The target is a bacterial ASCH domain-containing protein, with the sequence: MTHTPPDPAGHKRHRPYRFGWYGDAGMGETLIQLILDGRKTASACPASEPEDIRAGETLVLIDKAGRERGRILVTRIETRRFDGFEAGLEGELGLPLERFREMFAAAEGRAPRPDEPMRVTHFELLP

The starting binder is a nanobody, numbered sequentially rather than by an antibody scheme: EVQLVESGGGVVQPGGSLRLSCVASRIIIRNHIMAWYRQTPGNQRDWLATINDVGITGYADSVKGRFTVSRDNAKNTVYLQMNSLRPEDTALYYCRDVNDDYWGQGTLVTVSS

Modelled complex:
Amino acid sequence: MTHTPPDPAGHKRHRPYRFGWYGDAGMGETLIQLILDGRKTASACPASEPEDIRAGETLVLIDKAGRERGRILVTRIETRRFDGFEAGLEGELGLPLERFREMFAAAEGRAPRPDEPMRVTHFELLP
Amino acid sequence: EVQLVESGGGVVQPGGSLRLSCVASRIIIRNHIMAWYRQTPGNQRDWLATINDVGITGYADSVKGRFTVSRDNAKNTVYLQMNSLRPEDTALYYCRDVNDDYWGQGTLVTVSS
Repeated sequence: MTHTPPDPAGHKRHRPYRFGWYGDAGMGETLIQLILDGRKTASACPASEPEDIRAGETLVLIDKAGRERGRILVTRIETRRFDGFEAGLEGELGLPLERFREMFAAAEGRAPRPDEPMRVTHFELLP
Repeated sequence: EVQLVESGGGVVQPGGSLRLSCVASRIIIRNHIMAWYRQTPGNQRDWLATINDVGITGYADSVKGRFTVSRDNAKNTVYLQMNSLRPEDTALYYCRDVNDDYWGQGTLVTVSS
């Protein structure tokens, strides 16, 4: 890192990564706090949703109102069936799977299917 | 102490209807995600329905089209209207505050032929 140019990203805009949506009842803020506390290091959504985030990319963490809350480095992106989440993803999501299902249902209006392909984005909070 | 109290359970014939209520005390639920679950002996609780703070709802496939979740924020209450009941709907039904992680004690619904 110290061998990179003095301004490697000085002209570069990092893409926003929003936590918060209409009807989230403030749960987006809860997720942001989990990230800021180091308790959440992954996020998941249906793989069918369009997304062009890549491993190695820095994202600007924003809240529902669009305010910058931090920066995250994407470390890995995987696709995993929802029924495969029980094999240890709860710690990285920062919440029990039951809570994830509830938040998913509130956002999507349906339960995730057991065989549903889910995009899991792994990240770490940057200083 | 915070309580969620379910009521409206009972015995009903197949094809019948019941309306469950969940009254919250010592918390205000108008800005919360609320949910209904059910449980049969020896099994995990099954998610049935969710209603968010702006009234958007979601349902499990097993109850979609038969059950309707609603809320009355002035009464600090969530409802589950259950129509076209089947014997497999027999269970203990729970109300849940998703935001603050509270559960009610449950109300028993029995659908018997």

The site combines a target helix bearing Arg99, Glu102, Ala105 and Ala106 with two loop segments, Tyr22 to Ala25 and Gly109 to Ala111. The binder's CDR2 lies against the first segment, its CDR3 meets the charged part of the helix, and its framework contributes Tyr37 and Trp47. All structures and binding outcomes here come from prediction, not measurement.

The first candidate carries R96Q in CDR3, replacing an arginine that forms a salt bridge with target Glu102 close to target Arg99. Predicted binding is far weaker, and no reliable pose emerges. Losing the salt bridge probably costs more than is gained by easing the repulsion from Arg99.

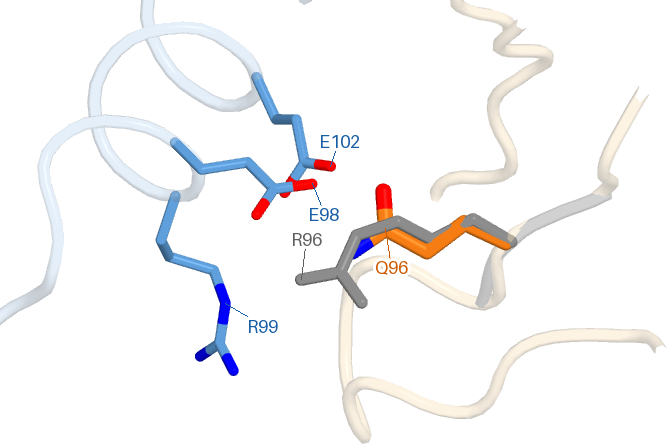
R96Q is overlaid on the lead's pose near target Glu98, Arg99 and Glu102, with the old side chain gray, the new one orange and target residues blue. In every panel, a dashed line is a polar contact in that particular model; the text follows the consensus of the predictions, so the two can differ.

The next candidate combines I56Y, G58E, Y59S and V98Y. Binder Ile56 rests on target Tyr22 and binder Val98 on target Glu102, while binder Gly58 and Tyr59 graze the target's Gly109 loop. It underperforms heavily in silico. Its placement is uncertain, and no single mutation can be blamed.

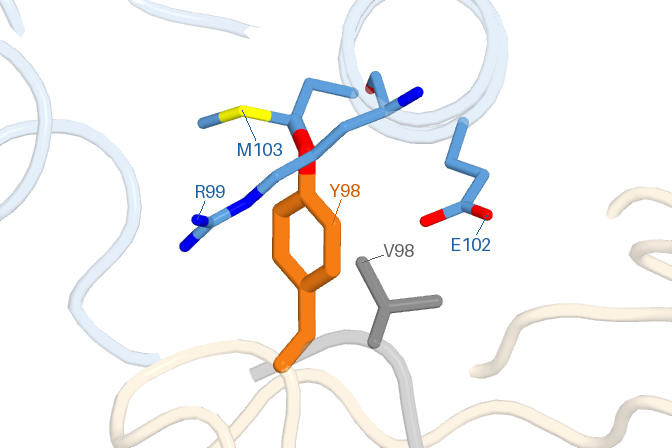
V98Y is shown with target Arg99, Glu102 and Met103.

N52S, G58M, R96Y and V98T together alter the asparagine that hydrogen-bonds to the backbone of target Gly23, the glycine near target Gly109, and two residues lying against target Glu102. Predicted binding falls sharply, leaving no dependable pose. The lost charge at position 96 may suffice to explain this.

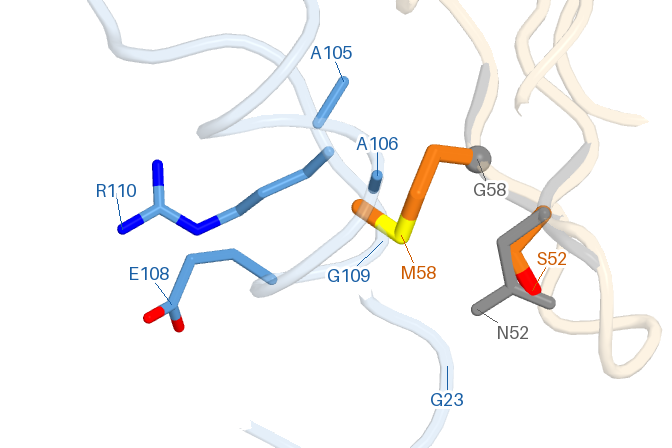
G58M and N52S are overlaid on the lead's pose near target Gly23, Ala106 and Gly109.

D53S shortens a CDR2 aspartate that sits against target Gly23 and Ala25. The candidate greatly underperforms the current lead in silico and cannot be placed with confidence. Serine may be too short to preserve the fit against this loop.

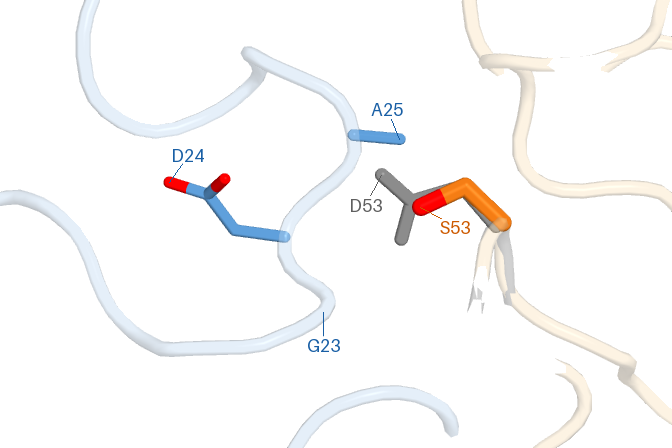
D53S is superimposed on the lead's pose beside target Gly23, Asp24 and Ala25.

D53Y puts an aromatic ring at the same contact with target Gly23 and Ala25. Predicted binding is again much weaker, with the pose unresolved. Since both a smaller and a larger residue lose, the position may depend on aspartate's shape or its charge.

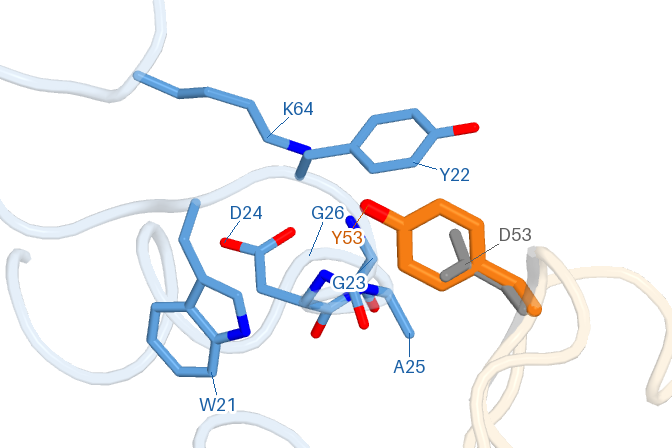
D53Y is overlaid on the lead's pose along target Trp21 to Gly26.

Another candidate joins D53Y to T50P, R96G and D101E, additionally changing a threonine on target Ala106, the arginine paired with target Glu102 and an aspartate that brushes target Arg99. It underperforms by a wide margin in silico and yields no trustworthy complex. D53Y and an uncharged residue 96 are already suspect, so little can be learned about the other mutations.

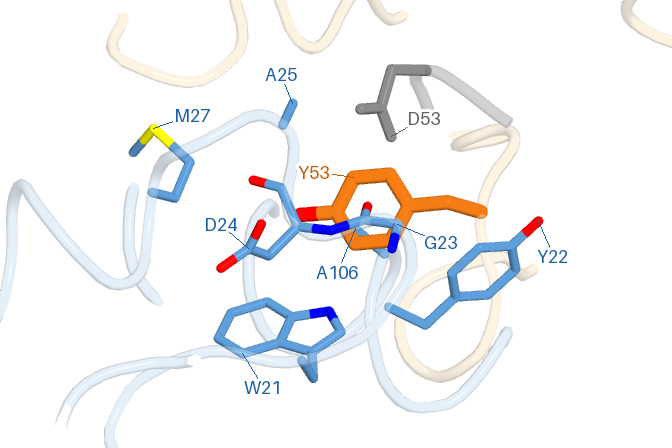
D53Y from this combination is overlaid on the lead's pose near target Gly23, Ala25 and Met27.

V98I adds one carbon to the CDR3 valine that leans on target Glu102. Predicted binding is far weaker, and the new contacts cannot be assigned. So large a response suggests that the space beside the helix is closely matched to valine.

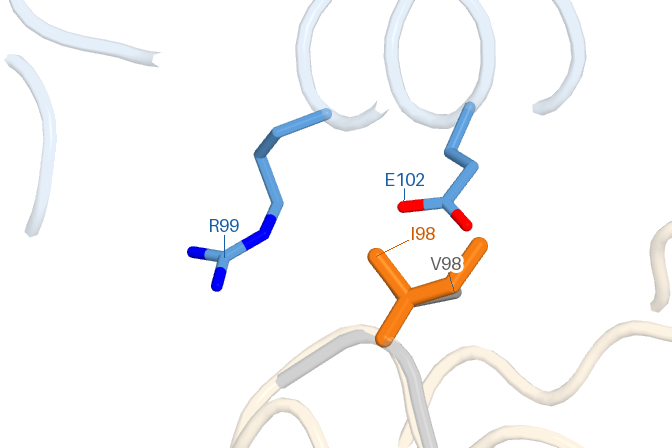
V98I is superimposed on the lead's pose beside target Arg99 and Glu102.

I56F exchanges the CDR2 isoleucine on target Tyr22 for an aromatic residue. This candidate outperforms the starting design in silico and becomes the current lead. Phe56 has no persistent target contact in this model, so its contacts do not explain the gain.

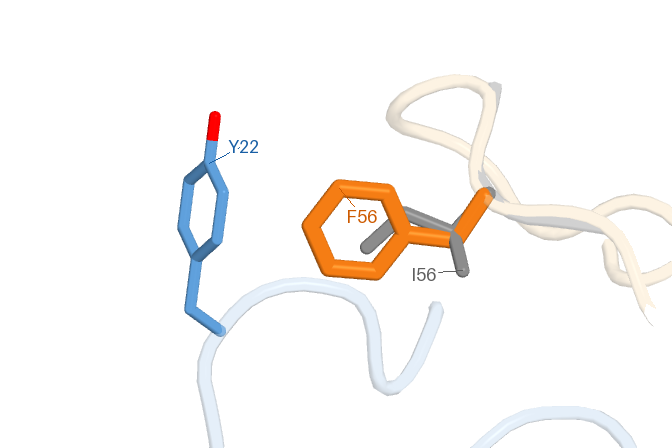
I56F is shown with target Tyr22.

On that background come T50A, G58P, R96S and V98R. The old residues respectively meet target Ala106, skim target Gly109, pair with target Glu102, and lie on that glutamate while making a backbone hydrogen bond to target Arg99. Predicted binding drops steeply, without a settled pose. The lost salt bridge is one plausible cause among several.

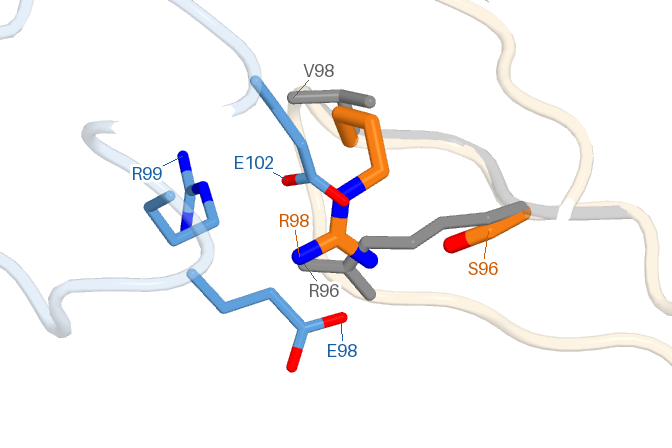
V98R and R96S are overlaid on the lead's pose near target Glu98, Arg99 and Glu102.

V98K alone puts a positive charge where valine contacts target Glu102 and Arg99. In silico it underperforms severely, and no convincing pose is found. Lysine could in principle pair with the glutamate, but its length may fit poorly and Arg99 may repel it.

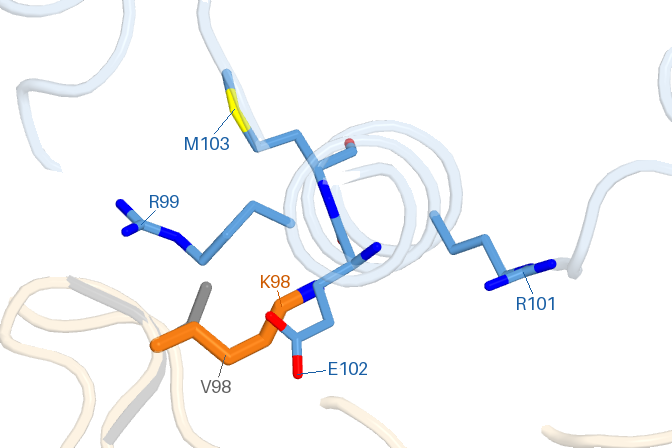
V98K is superimposed on the lead's pose among target Arg99, Arg101, Glu102 and Met103.

V98S makes the same residue on target Glu102 small and polar. Predicted binding is much weaker, and the geometry is uncertain. Taken with the isoleucine and lysine results, this suggests a need for both valine's size and its hydrophobic character.

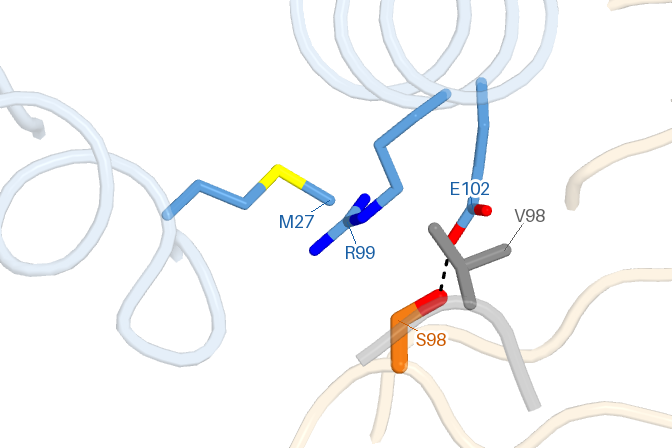
V98S is shown with target Met27, Arg99 and Glu102.

R96K changes the binder's salt-bridge partner for target Glu102 from arginine to lysine. Predicted binding is stronger, and the mutation joins I56F in the current lead. Lys96 pairs with both target Glu98 and Glu102, while binder Asp101 now lies against target Arg99, albeit near the like charge of Glu102. The extra pairing may explain the gain, and the contrast with glutamine points to the importance of positive charge.

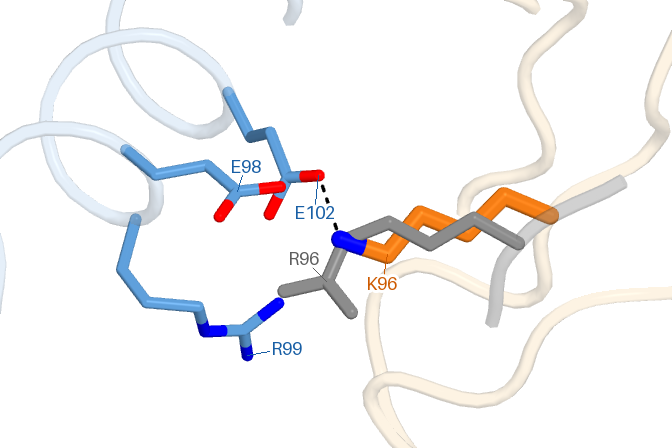
R96K is shown with target Glu98, Arg99 and Glu102.

T57K replaces a CDR2 threonine in marginal contact with target Gly109. Predicted binding is essentially unchanged, and the current lead stays. The lysine is just as peripheral, which probably explains the tolerance.

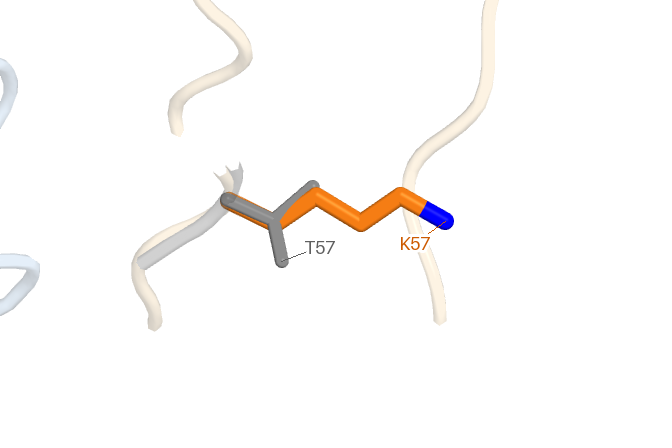
T57K is shown with no target residue near enough to draw.

D53E, F56L, G58Y and K96L are then tested together. In the current lead, binder Asp53 meets target Gly23 and Ala25, Phe56 now rests on target Glu108 and Gly109, Gly58 grazes the latter, and Lys96 bridges target Glu98 and Glu102. The candidate underperforms drastically in silico and has no reliable pose. Leucine cannot form those salt bridges, though the other mutations may also contribute.

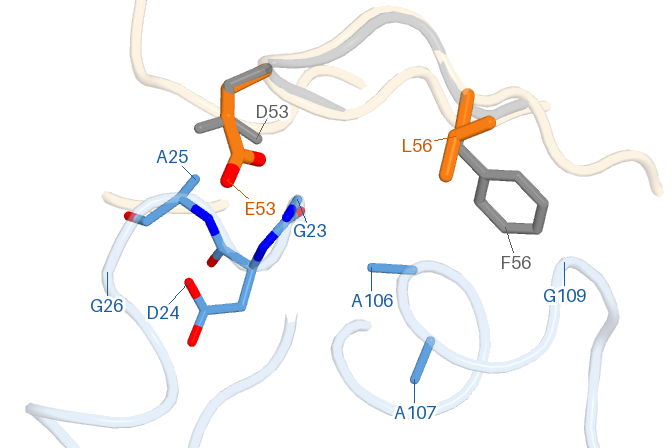
D53E and F56L are overlaid on the lead's pose near target Gly23, Ala25 and Gly109.

V54L enlarges a CDR2 valine that touches target Tyr22 and Gly23. Predicted binding is weaker. Leucine keeps both partners, and binder Ile33 even gains target Asp24, so the contacts leave the loss unexplained.

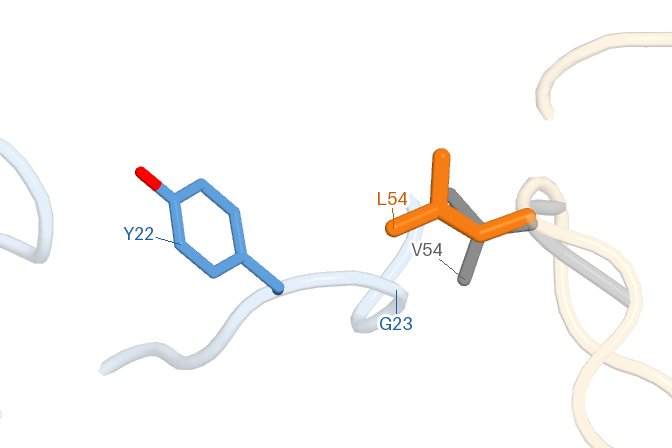
V54L is shown with target Tyr22 and Gly23.

A further candidate combines D53N, T57K, K96R and D101E. Beforehand, binder Asp53 lies on target Gly23 and Ala25, Thr57 skims target Gly109, Lys96 pairs with target Glu98 and Glu102, and Asp101 forms a salt bridge with target Arg99. The combination outperforms the current lead in silico, and all four mutations are carried forward.

Binder Asn53 keeps the loop contacts, suggesting that shape matters more than charge there, while Lys57 has no lasting partner. Arg96 retains the bridge to target Glu102 but loses target Glu98. Binder Glu101 holds target Arg99 without the close approach to Glu102, binder Ile33 and Val98 both reach target Met27, and Ile33 also meets target Asp24. Reduced repulsion and added hydrophobic contact may account for the gain, but no single mutation can be credited.

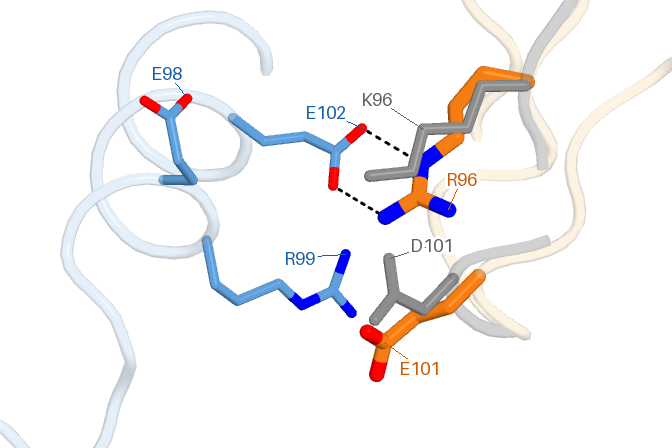
K96R and D101E are shown with target Glu98, Arg99 and Glu102.

G58R adds a long, charged side chain where glycine only brushes target Gly109. Predicted binding is far weaker, with no well-defined pose. There may be too little room for arginine, or the binder's backbone may rely on glycine's flexibility.

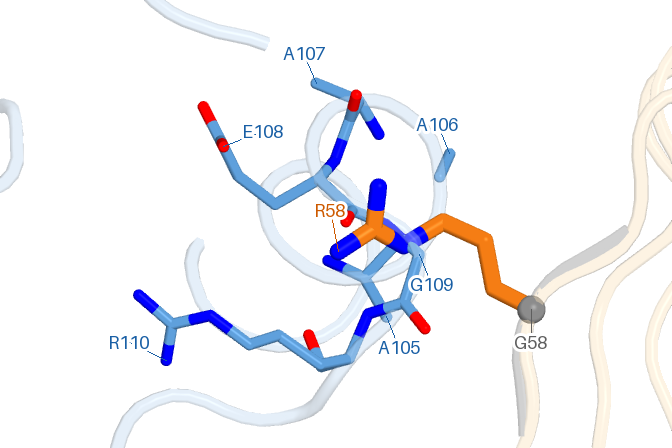
G58R is overlaid on the lead's pose along target Ala105 to Arg110.

The best design overall carries D53N, I56F, T57K and D101E, with position 96 back at its original arginine: EVQLVESGGGVVQPGGSLRLSCVASRIIIRNHIMAWYRQTPGNQRDWLATINNVGFKGYADSVKGRFTVSRDNAKNTVYLQMNSLRPEDTALYYCRDVNDEYWGQGTLVTVSS

Its predicted binding is far stronger than that of the starting design, and its interface is modelled with confidence.

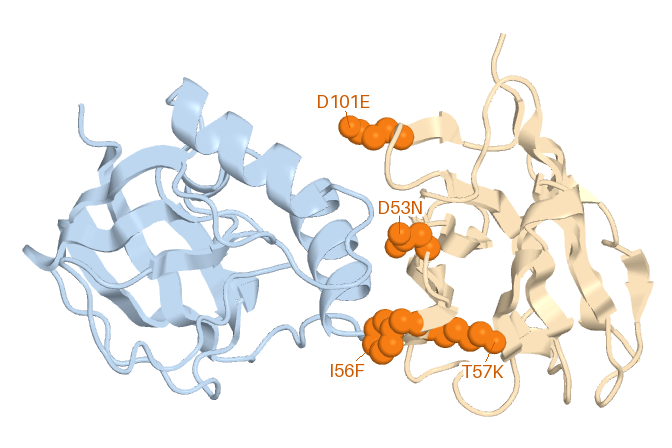
The final complex is shown with the target pale blue, the binder pale orange and side chains that differ from the start as orange spheres.

Against this target, the predictions favor a binder that complements the charges on the helix. Binder position 96 needs lysine or arginine facing target Glu102, and an acidic residue at 101, glutamate in the best design, pairs with target Arg99. Between them, valine is preferred at binder position 98, against target Met27 and Glu102. Along the target's Tyr22 to Ala25 loop, the favored designs use asparagine or aspartate at 53, valine at 54, and hydrogen bonds from binder Asn52 and Asn99 to the target backbone. Phenylalanine is preferred to isoleucine at 56, where it ends up on target Gly109, and position 57 tolerates lysine.

Binder Ile33, Tyr37 and Trp47 are never varied, but in the model they supply hydrophobic contact around target Met27, a hydrogen bond to target Glu102 and aromatic cover for target Ala105, Arg110 and Ala111, respectively. The predictions argue against neutralizing binder position 96, replacing Val98, placing serine or tyrosine at 53, lengthening Val54 to leucine, or putting a bulky residue such as arginine in place of Gly58.